# Fitting a minibinder to an ELMO domain protein

A protein surface that mixes aromatic and aliphatic side chains with charged ones poses a double problem. A binder has to cover the greasy parts closely enough to exclude water, while giving nearby charges either a partner or access to solvent. Here that surface is largely helical and belongs to an ELMO domain-containing protein from the grass family, Poaceae. The sequence shown may represent a single domain.

Target sequence: ISSAAKPRSLIGAVFLNLLIENDRAFDILYCITFKLMDRKWLEMHATYMDFNTVIKSTRRQLERELLLEDIQQIEDMPSYSFLAR

Starting binder, a helical minibinder of 93 residues: DEEADAFDAFLEALFSFLRAAAKKAEKKGGDPDFRALLSETVDERLFEVRRVRRRLRKKGGFKSKDKVNVELLRLLARYAEKDDAAKFFFFPE

In silico complex, binder last:
Amino acid sequence: ISSAAKPRSLIGAVFLNLLIENDRAFDILYCITFKLMDRKWLEMHATYMDFNTVIKSTRRQLERELLLEDIQQIEDMPSYSFLAR
Amino acid sequence: DEEADAFDAFLEALFSFLRAAAKKAEKKGGDPDFRALLSETVDERLFEVRRVRRRLRKKGGFKSKDKVNVELLRLLARYAEKDDAAKFFFFPE
Repeated sequence: ISSAAKPRSLIGAVFLNLLIENDRAFDILYCITFKLMDRKWLEMHATYMDFNTVIKSTRRQLERELLLEDIQQIEDMPSYSFLAR
Repeated sequence: DEEADAFDAFLEALFSFLRAAAKKAEKKGGDPDFRALLSETVDERLFEVRRVRRRLRKKGGFKSKDKVNVELLRLLARYAEKDDAAKFFFFPE
């Protein structure tokens, strides 16, 4: 079936699988999202007027990472590395 | 689709807290410090998330991953809506 026809369903399925595989995955993803938002805020030199733009960029990056091949656990997400700083 | 709705609910709950942080920073004339929010907020949120997860497990375990995870995310989204943790950290009394 078309790869473009189901991206939202695929993203949701990967998301829920991560939560099942690891009791901590929800909390870790919560932290990853905070760190990613902070990085994008700085990179874009954002102000409050840019909030929605930064949110959209953050969401899109999370969605892209969840669609990568071989995301089987939360540690596989590229943005997970931001927690190790 | 319930799976897609769960991810959207997660993002909406989280983005409401980030919006509050950005609004507070603007009011004080600065940029929001999401890393400071992370270090101060995560332990409280983790405690509440664990409480919700334990309650869902006690009610019958994971009957199916779709139903349990969707209910967990809906409860957490509603809890996050009621929780003034971002308000507390950014607008202390």

All structures and binding outcomes described here come from computation, not measurement. Each variant is built on, and compared with, the best design so far, called the incumbent. Replacements are always in the binder, and target residues are identified as such.

## The central helix and its surroundings

The first variant, p.Pro32Val, changes a loop proline that has no persistent contact with the target. Predicted binding is reduced, so the starting design stays. Val32 only grazes target Tyr48, and the binder shifts on the target. Proline restricts the backbone, and its removal may alter how the loop positions the adjoining helices.

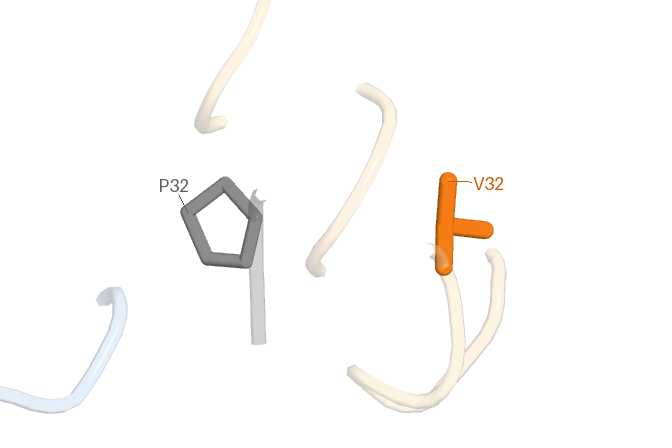
The p.Pro32Val site, with the old binder overlaid on the new pose, has no target residue near enough to draw; close-ups show old side chains in gray, new ones in orange and target residues in blue. Each close-up shows one of several predicted models, with close polar atoms joined by dashes; the text follows the consensus of the predictions, so the two can differ.

In helix 1, p.Leu11Val and p.Phe15Tyr come together. Leu11 lies against target Arg59, and Phe15 against target Thr33 and Ile55. The variant ranks worse and is dropped. Its placement on the target is too uncertain to assign contacts. A shorter, branched valine could fit the helix poorly, or the tyrosine hydroxyl could be buried without a partner, but the pair cannot be disentangled.

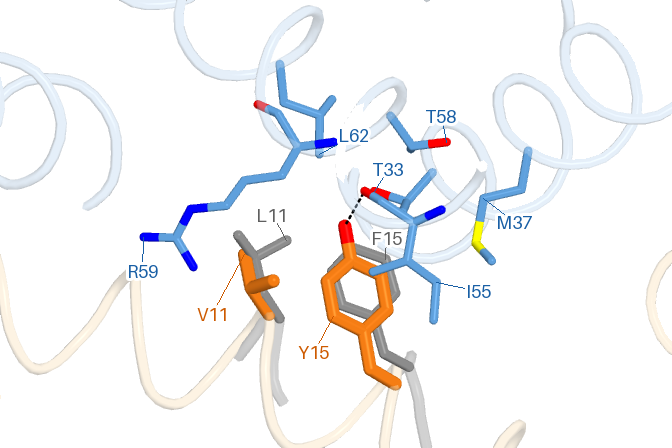
Replacements p.Leu11Val and p.Phe15Tyr are shown with target Thr33, Met37, Ile55, Thr58, Arg59 and Leu62.

Next, p.Pro32Glu revisits the loop proline, while p.Asn69Leu changes a helix 3 residue that touches target Leu19. Predicted binding is essentially unchanged, and neither is kept. Glu32 finds no steady partner, and Leu69 meets target Leu16 instead. The pose moves, giving helix 2 new contacts but breaking the salt bridge from binder Arg53 to target Asp27, so gains and losses may cancel.

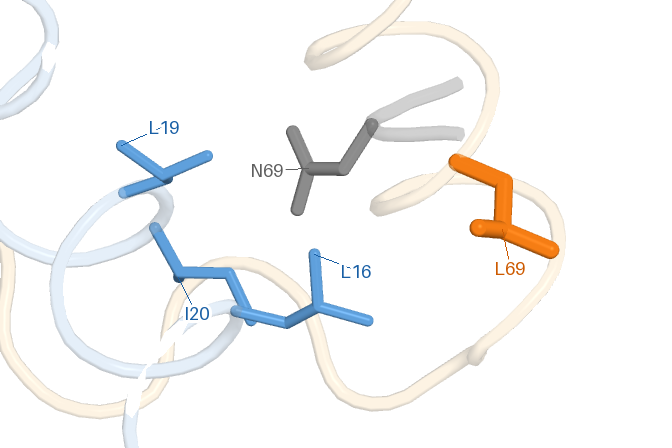
Replacement p.Asn69Leu is shown near target Leu16, Leu19 and Ile20.

## Around target Tyr30 and Leu16

Binder Arg45, in helix 2, rests against target Tyr30, whereas Tyr79, in helix 3, has no stable target contact. With p.Arg45Ile and p.Tyr79Gln, the modelled interface improves, and this variant becomes the incumbent. Ile45 keeps the Tyr30 contact, and Gln79 remains out of contact. Binder Phe10 gains a backbone hydrogen bond with Tyr30, while target Phe34 exchanges binder Leu14 and Leu18 for Ser39. Isoleucine plausibly covers the aromatic ring without bringing a charge along, although neither replacement is tested alone.

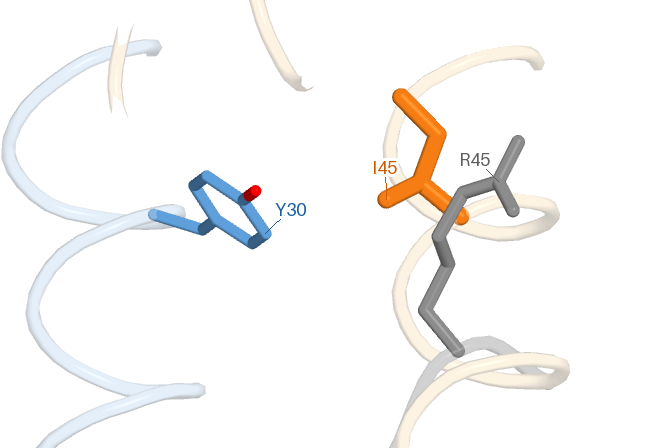
Replacement p.Arg45Ile is shown beside target Tyr30.

The pair p.Ala6Leu and p.Lys82Ala alters a helix 1 alanine touching target Leu16 and a helix 3 lysine with no lasting contact. The predicted effect is positive, and both are carried forward. Leu6 still meets Leu16, and Ala82 makes no contact. Binder Phe7 adds target Glu63 and Leu73 adds target Leu19, though Asn69 loses a hydrogen bond to the Leu19 backbone. Leucine may bury more of this nonpolar patch, but the helix-favoring Ala82 could also contribute.

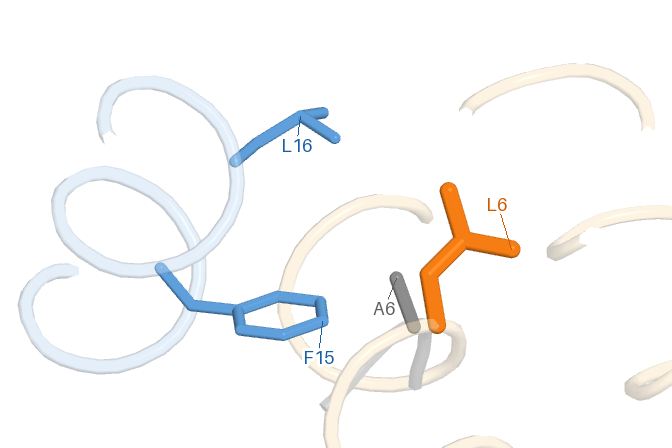
Replacement p.Ala6Leu is shown with target Phe15 and Leu16.

## The edges of helix 1 and the binder's C-terminal region

Binder Arg19, in helix 1, lies along target Phe51 and hydrogen-bonds to target Asn52; Phe88, in helix 4, does not engage the target. Combining p.Arg19Asp with p.Phe88Ile is predicted to weaken binding, so the incumbent stands. Asp19 retains the Phe51 contact but not the hydrogen bond. Aspartate is short and cannot donate that bond as arginine can, which is a possible cause, though Ile88 may share the cost.

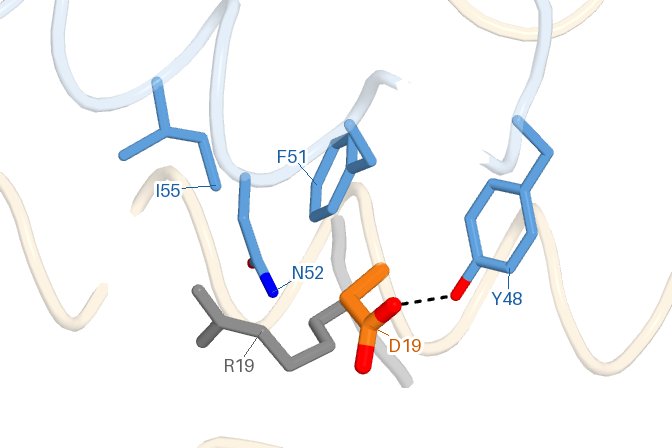
Replacement p.Arg19Asp is shown with target Tyr48, Phe51, Asn52 and Ile55.

Also in helix 4, p.Ala85Ser changes a residue that makes no regular target contact. The predicted effect is neutral, and alanine stays. Serine makes no contact either, so its hydroxyl apparently matters little to the interface.

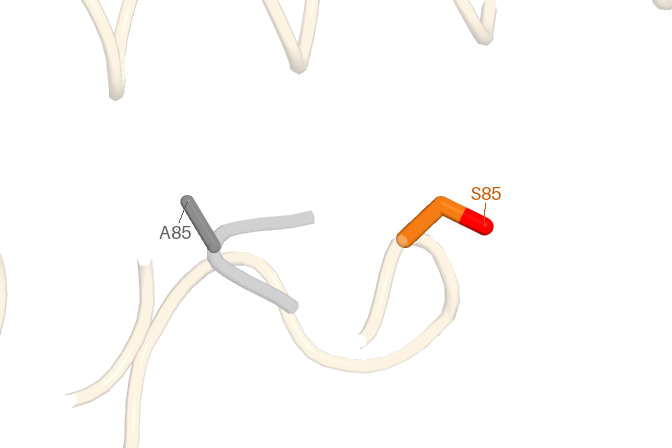
The p.Ala85Ser site is shown with the old binder overlaid on the new pose and no target residue within drawing range.

In helix 1, p.Lys23Arg exchanges a lysine that has no consistent partner in this comparison. The variant ranks about level with the incumbent and is not adopted. Arg23 brushes target Tyr48, and binder Lys65 gains a salt bridge to target Asp23. One long, positive side chain seems to serve as well as the other at this edge.

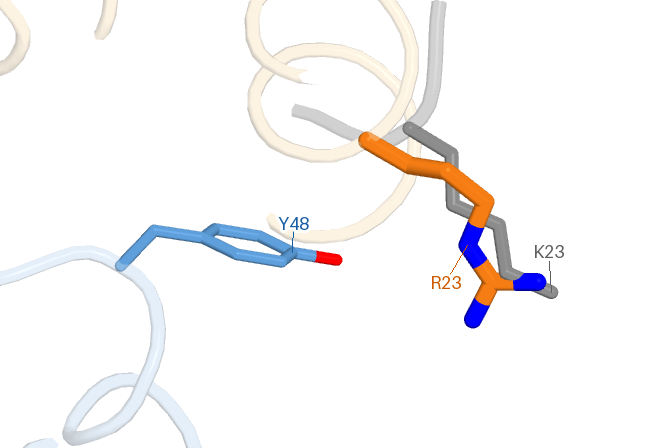
Replacement p.Lys23Arg is shown near target Tyr48.

Near the start of helix 1, p.Glu3Asp shortens a side chain that contacts target Gly12, Ala13 and Leu16. Predicted binding is about the same, and glutamate is retained. Asp3 reaches Gly12 and Leu16 but not Ala13, suggesting that the Ala13 contact is dispensable.

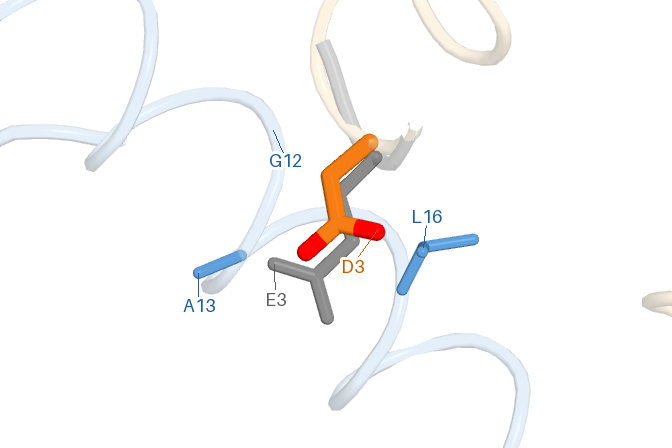
Replacement p.Glu3Asp is shown with target Gly12, Ala13 and Leu16.

In the binder's tail, p.Phe91Leu and p.Pro92Leu change neighbors that have no steady hold on the target. The modelled interface neither improves nor deteriorates appreciably, and the pair is set aside. Both leucines likewise lack stable contacts.

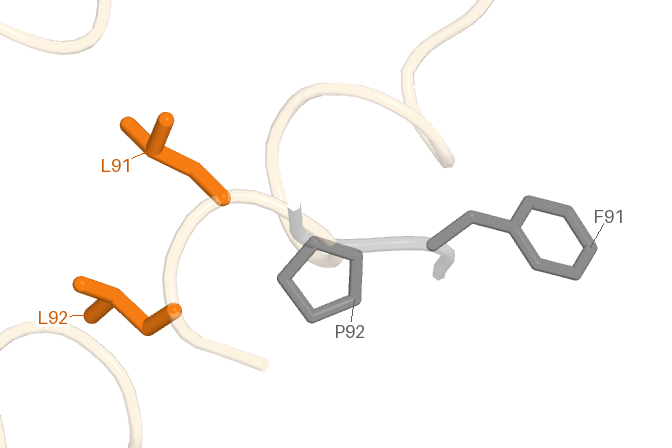
The sites of p.Phe91Leu and p.Pro92Leu are shown with the old binder overlaid on the new pose and no target residue close enough to draw.

The next variant makes p.Phe91Leu alone, at the same noncontacting position. It ranks better and becomes the incumbent. Leu91 still has no target partner, but binder Phe15 gains target Thr58, and Asn69 touches target Leu19 and hydrogen-bonds to the backbone of target Asn22. Any effect is presumably indirect, and the contacts do not explain why the benefit is absent when Pro92 is also replaced.

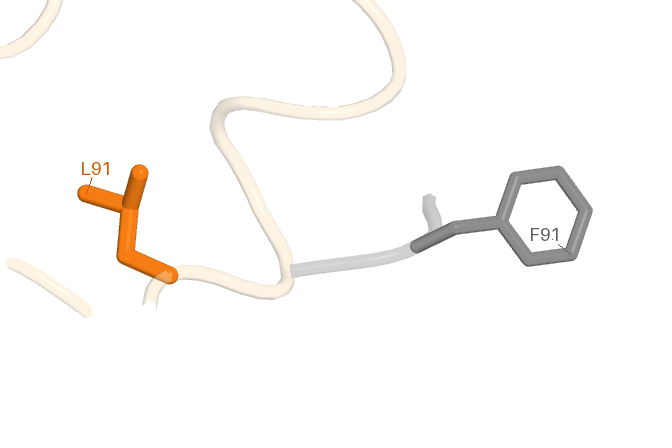
The p.Phe91Leu site is shown with the old binder overlaid on the new pose, again without a target residue near enough to draw.

## Helix 2 and the aromatic surface

Binder Leu38 sits among target Phe34, Trp41 and Phe51, and Val42 also touches target Phe34. Both grow with p.Leu38Trp and p.Val42Tyr. Predicted binding is sharply reduced, and the variant is discarded. Trp38 trades Phe51 for target Met37, and Tyr42 spreads onto target Tyr30 and Cys31. Meanwhile, binder Leu11 loses target Leu62 and Phe15 loses target Thr58. The large rings may wedge helix 1 out of its seat, despite making new contacts themselves.

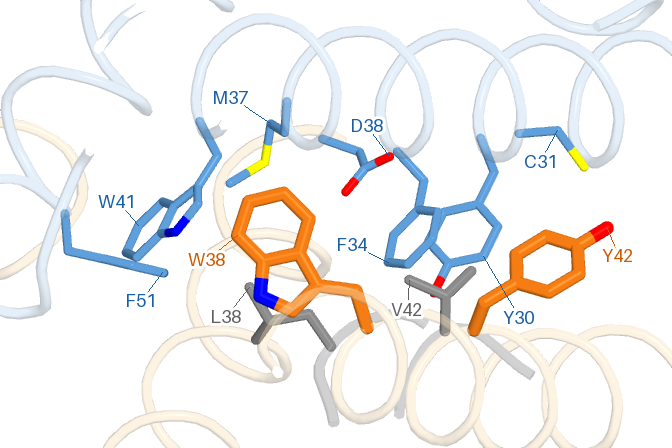
Replacements p.Leu38Trp and p.Val42Tyr are shown with target Tyr30, Cys31, Phe34, Met37, Trp41 and Phe51.

Farther along, p.Arg53Lys changes a salt-bridge partner of target Asp27, and p.Leu72Lys changes a helix 3 residue lying against target Phe26. This variant ranks far worse and is not kept. Lys53 preserves the bridge and touches Phe26, but Lys72 loses contact. The pose shifts, and binder Leu6, Phe7 and Leu11 each give up a contact. Putting a charge where leucine covered an aromatic ring is the likelier cause, though it is not isolated.

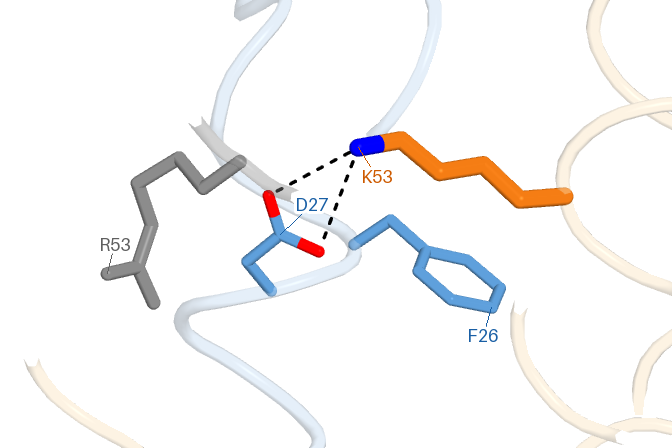
Replacement p.Arg53Lys is shown with target Phe26 and Asp27, the old binder overlaid on the new pose.

Replacements p.Val52Ile, in helix 2, and p.Phe88Ile, in helix 4, both involve residues without regular target contacts. The predicted effect is negative, leaving the incumbent in place. Neither isoleucine engages the target, yet the links to target Thr58 and Asn22 disappear. Altered packing within the binder could be responsible. Since Ile88 also accompanied Asp19, the earlier decline cannot safely be assigned to position 19.

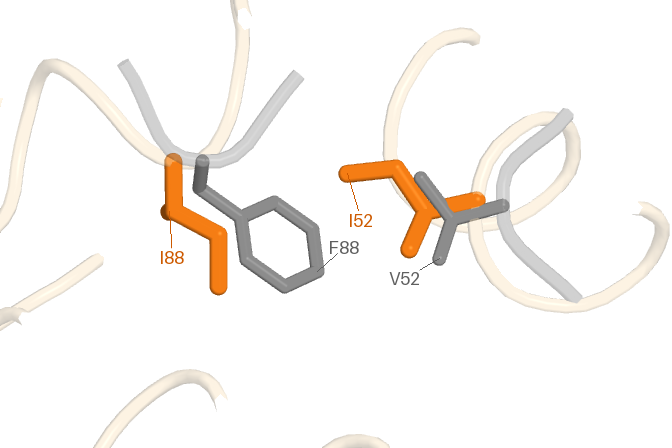
The sites of p.Val52Ile and p.Phe88Ile are shown, with no target residue close enough to draw.

Binder Lys23, which in the current incumbent touches target Tyr48, undergoes p.Lys23Tyr, while p.Leu38Val shortens the leucine among target Phe34, Trp41 and Phe51. The modelled interface deteriorates greatly, and both are dropped. Tyr23 only skims Tyr48, and Val38 keeps just Phe34. Valine probably leaves this aromatic pocket underfilled. Together with the tryptophan variant, this suggests that position 38 needs an intermediate size, although both tests include a second replacement.

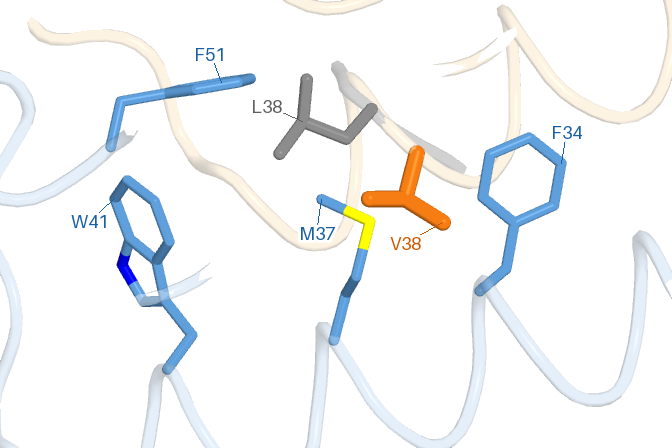
Replacement p.Leu38Val is shown with target Phe34, Met37, Trp41 and Phe51.

## The charged rim and the helix 1 face

Binder Asp1 forms a salt bridge with target Arg8 and a hydrogen bond with target Ser9, while Arg57, in helix 2, pairs with target Asp23. Introducing p.Asp1Leu and p.Arg57Lys is predicted to weaken binding, so neither is retained. Neither new residue holds a steady contact, and the bridge from binder Glu12 to target Arg59 also goes. Leucine cannot replace a carboxylate's polar bonds, and lysine may lack arginine's reach; either loss could matter.

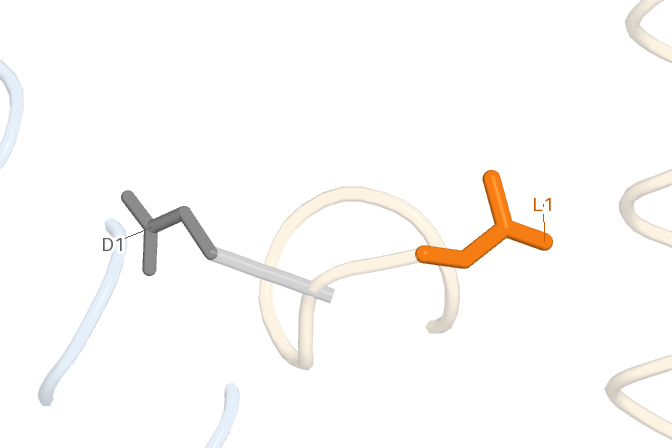
The p.Asp1Leu site is shown with the old binder overlaid on the new pose and no target residue near enough to draw.

With p.Glu3Ala, the glutamate over target Gly12, Ala13 and Leu16 is cut back to a methyl group. The variant ranks worse, and Glu3 stays. Ala3 touches Gly12 and Leu16, just as aspartate did, while binder Leu38 and Asn69 lose contacts elsewhere. Because aspartate was tolerated, the missing negative charge or smaller size is a more plausible cause than the lost Ala13 contact.

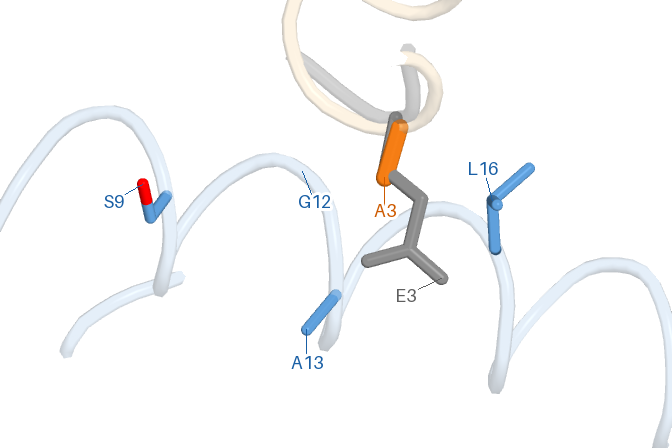
Replacement p.Glu3Ala is shown with target Ser9, Gly12, Ala13 and Leu16.

In the middle of helix 1, p.Leu14Thr changes a residue nestled against target Tyr30 and Thr33. Predicted binding is greatly reduced, and leucine is retained. Thr14 keeps Tyr30 but exchanges Thr33 for target Phe34. Binder Phe10 loses its backbone hydrogen bond with Tyr30, and Leu11 and Ala22 also lose contacts. Threonine is smaller, more polar and less suited to a helix, so it probably disturbs both the local fit and the helix around it.

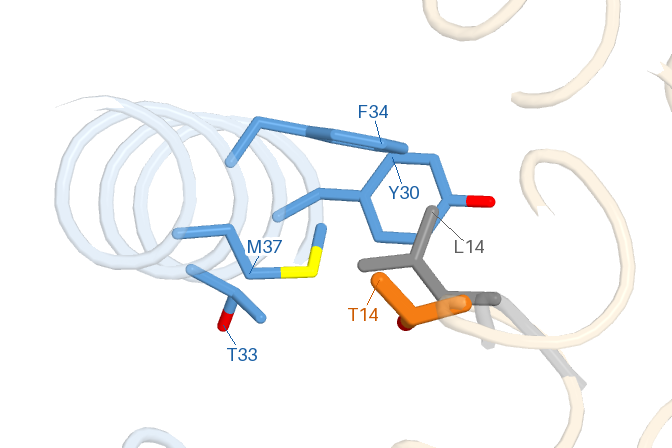
Replacement p.Leu14Thr is shown with target Tyr30, Thr33, Phe34 and Met37.

## The whole interface

The best design overall carries p.Ala6Leu, p.Arg45Ile, p.Tyr79Gln, p.Lys82Ala and p.Phe91Leu. It ranks far better than the start, and its interface is predicted with confidence.

Final binder sequence: DEEADLFDAFLEALFSFLRAAAKKAEKKGGDPDFRALLSETVDEILFEVRRVRRRLRKKGGFKSKDKVNVELLRLLARQAEADDAAKFFFLPE

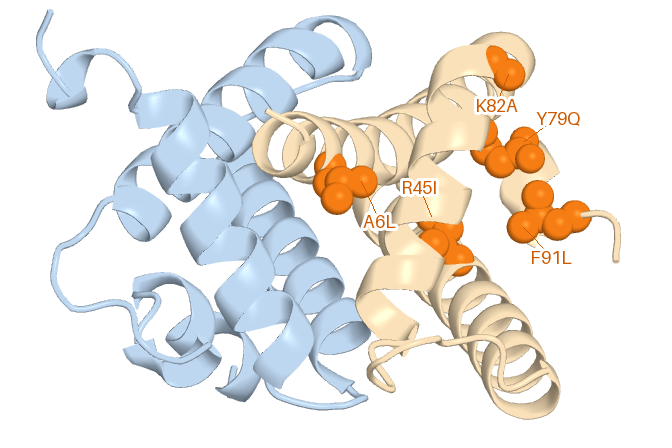
The final complex shows the target in pale blue and the binder in pale orange, with side chains that differ from the start as orange spheres.

The predictions favor a continuous nonpolar face on binder helix 1, formed by Phe7, Phe10, Leu11, Leu14, Phe15 and Leu18, with the clearest single-replacement evidence supporting Leu14. Paired replacements also point to aliphatic side chains around that face: Leu6 on target Leu16, Leu38 among target Phe34, Trp41 and Phe51, Ile45 on target Tyr30, and Leu72 on target Phe26.

At the rim, the preferred models match charges. Binder Asp1, Asp5, Asp8 and Glu12 face target Arg8 and Arg59, while binder Arg35, Arg50, Arg53 and Arg57 meet target Asp38, Asp27 and Asp23. Position 3 does best with either acidic residue.

The predictions argue against a small polar residue at binder position 14 and, less directly, against resizing Leu38, crowding position 42, placing a charge at 72 or removing the rim's polar bonds. Residues without target contacts also deserve care, since the rankings favor proline over valine at 32 and leucine over phenylalanine at 91.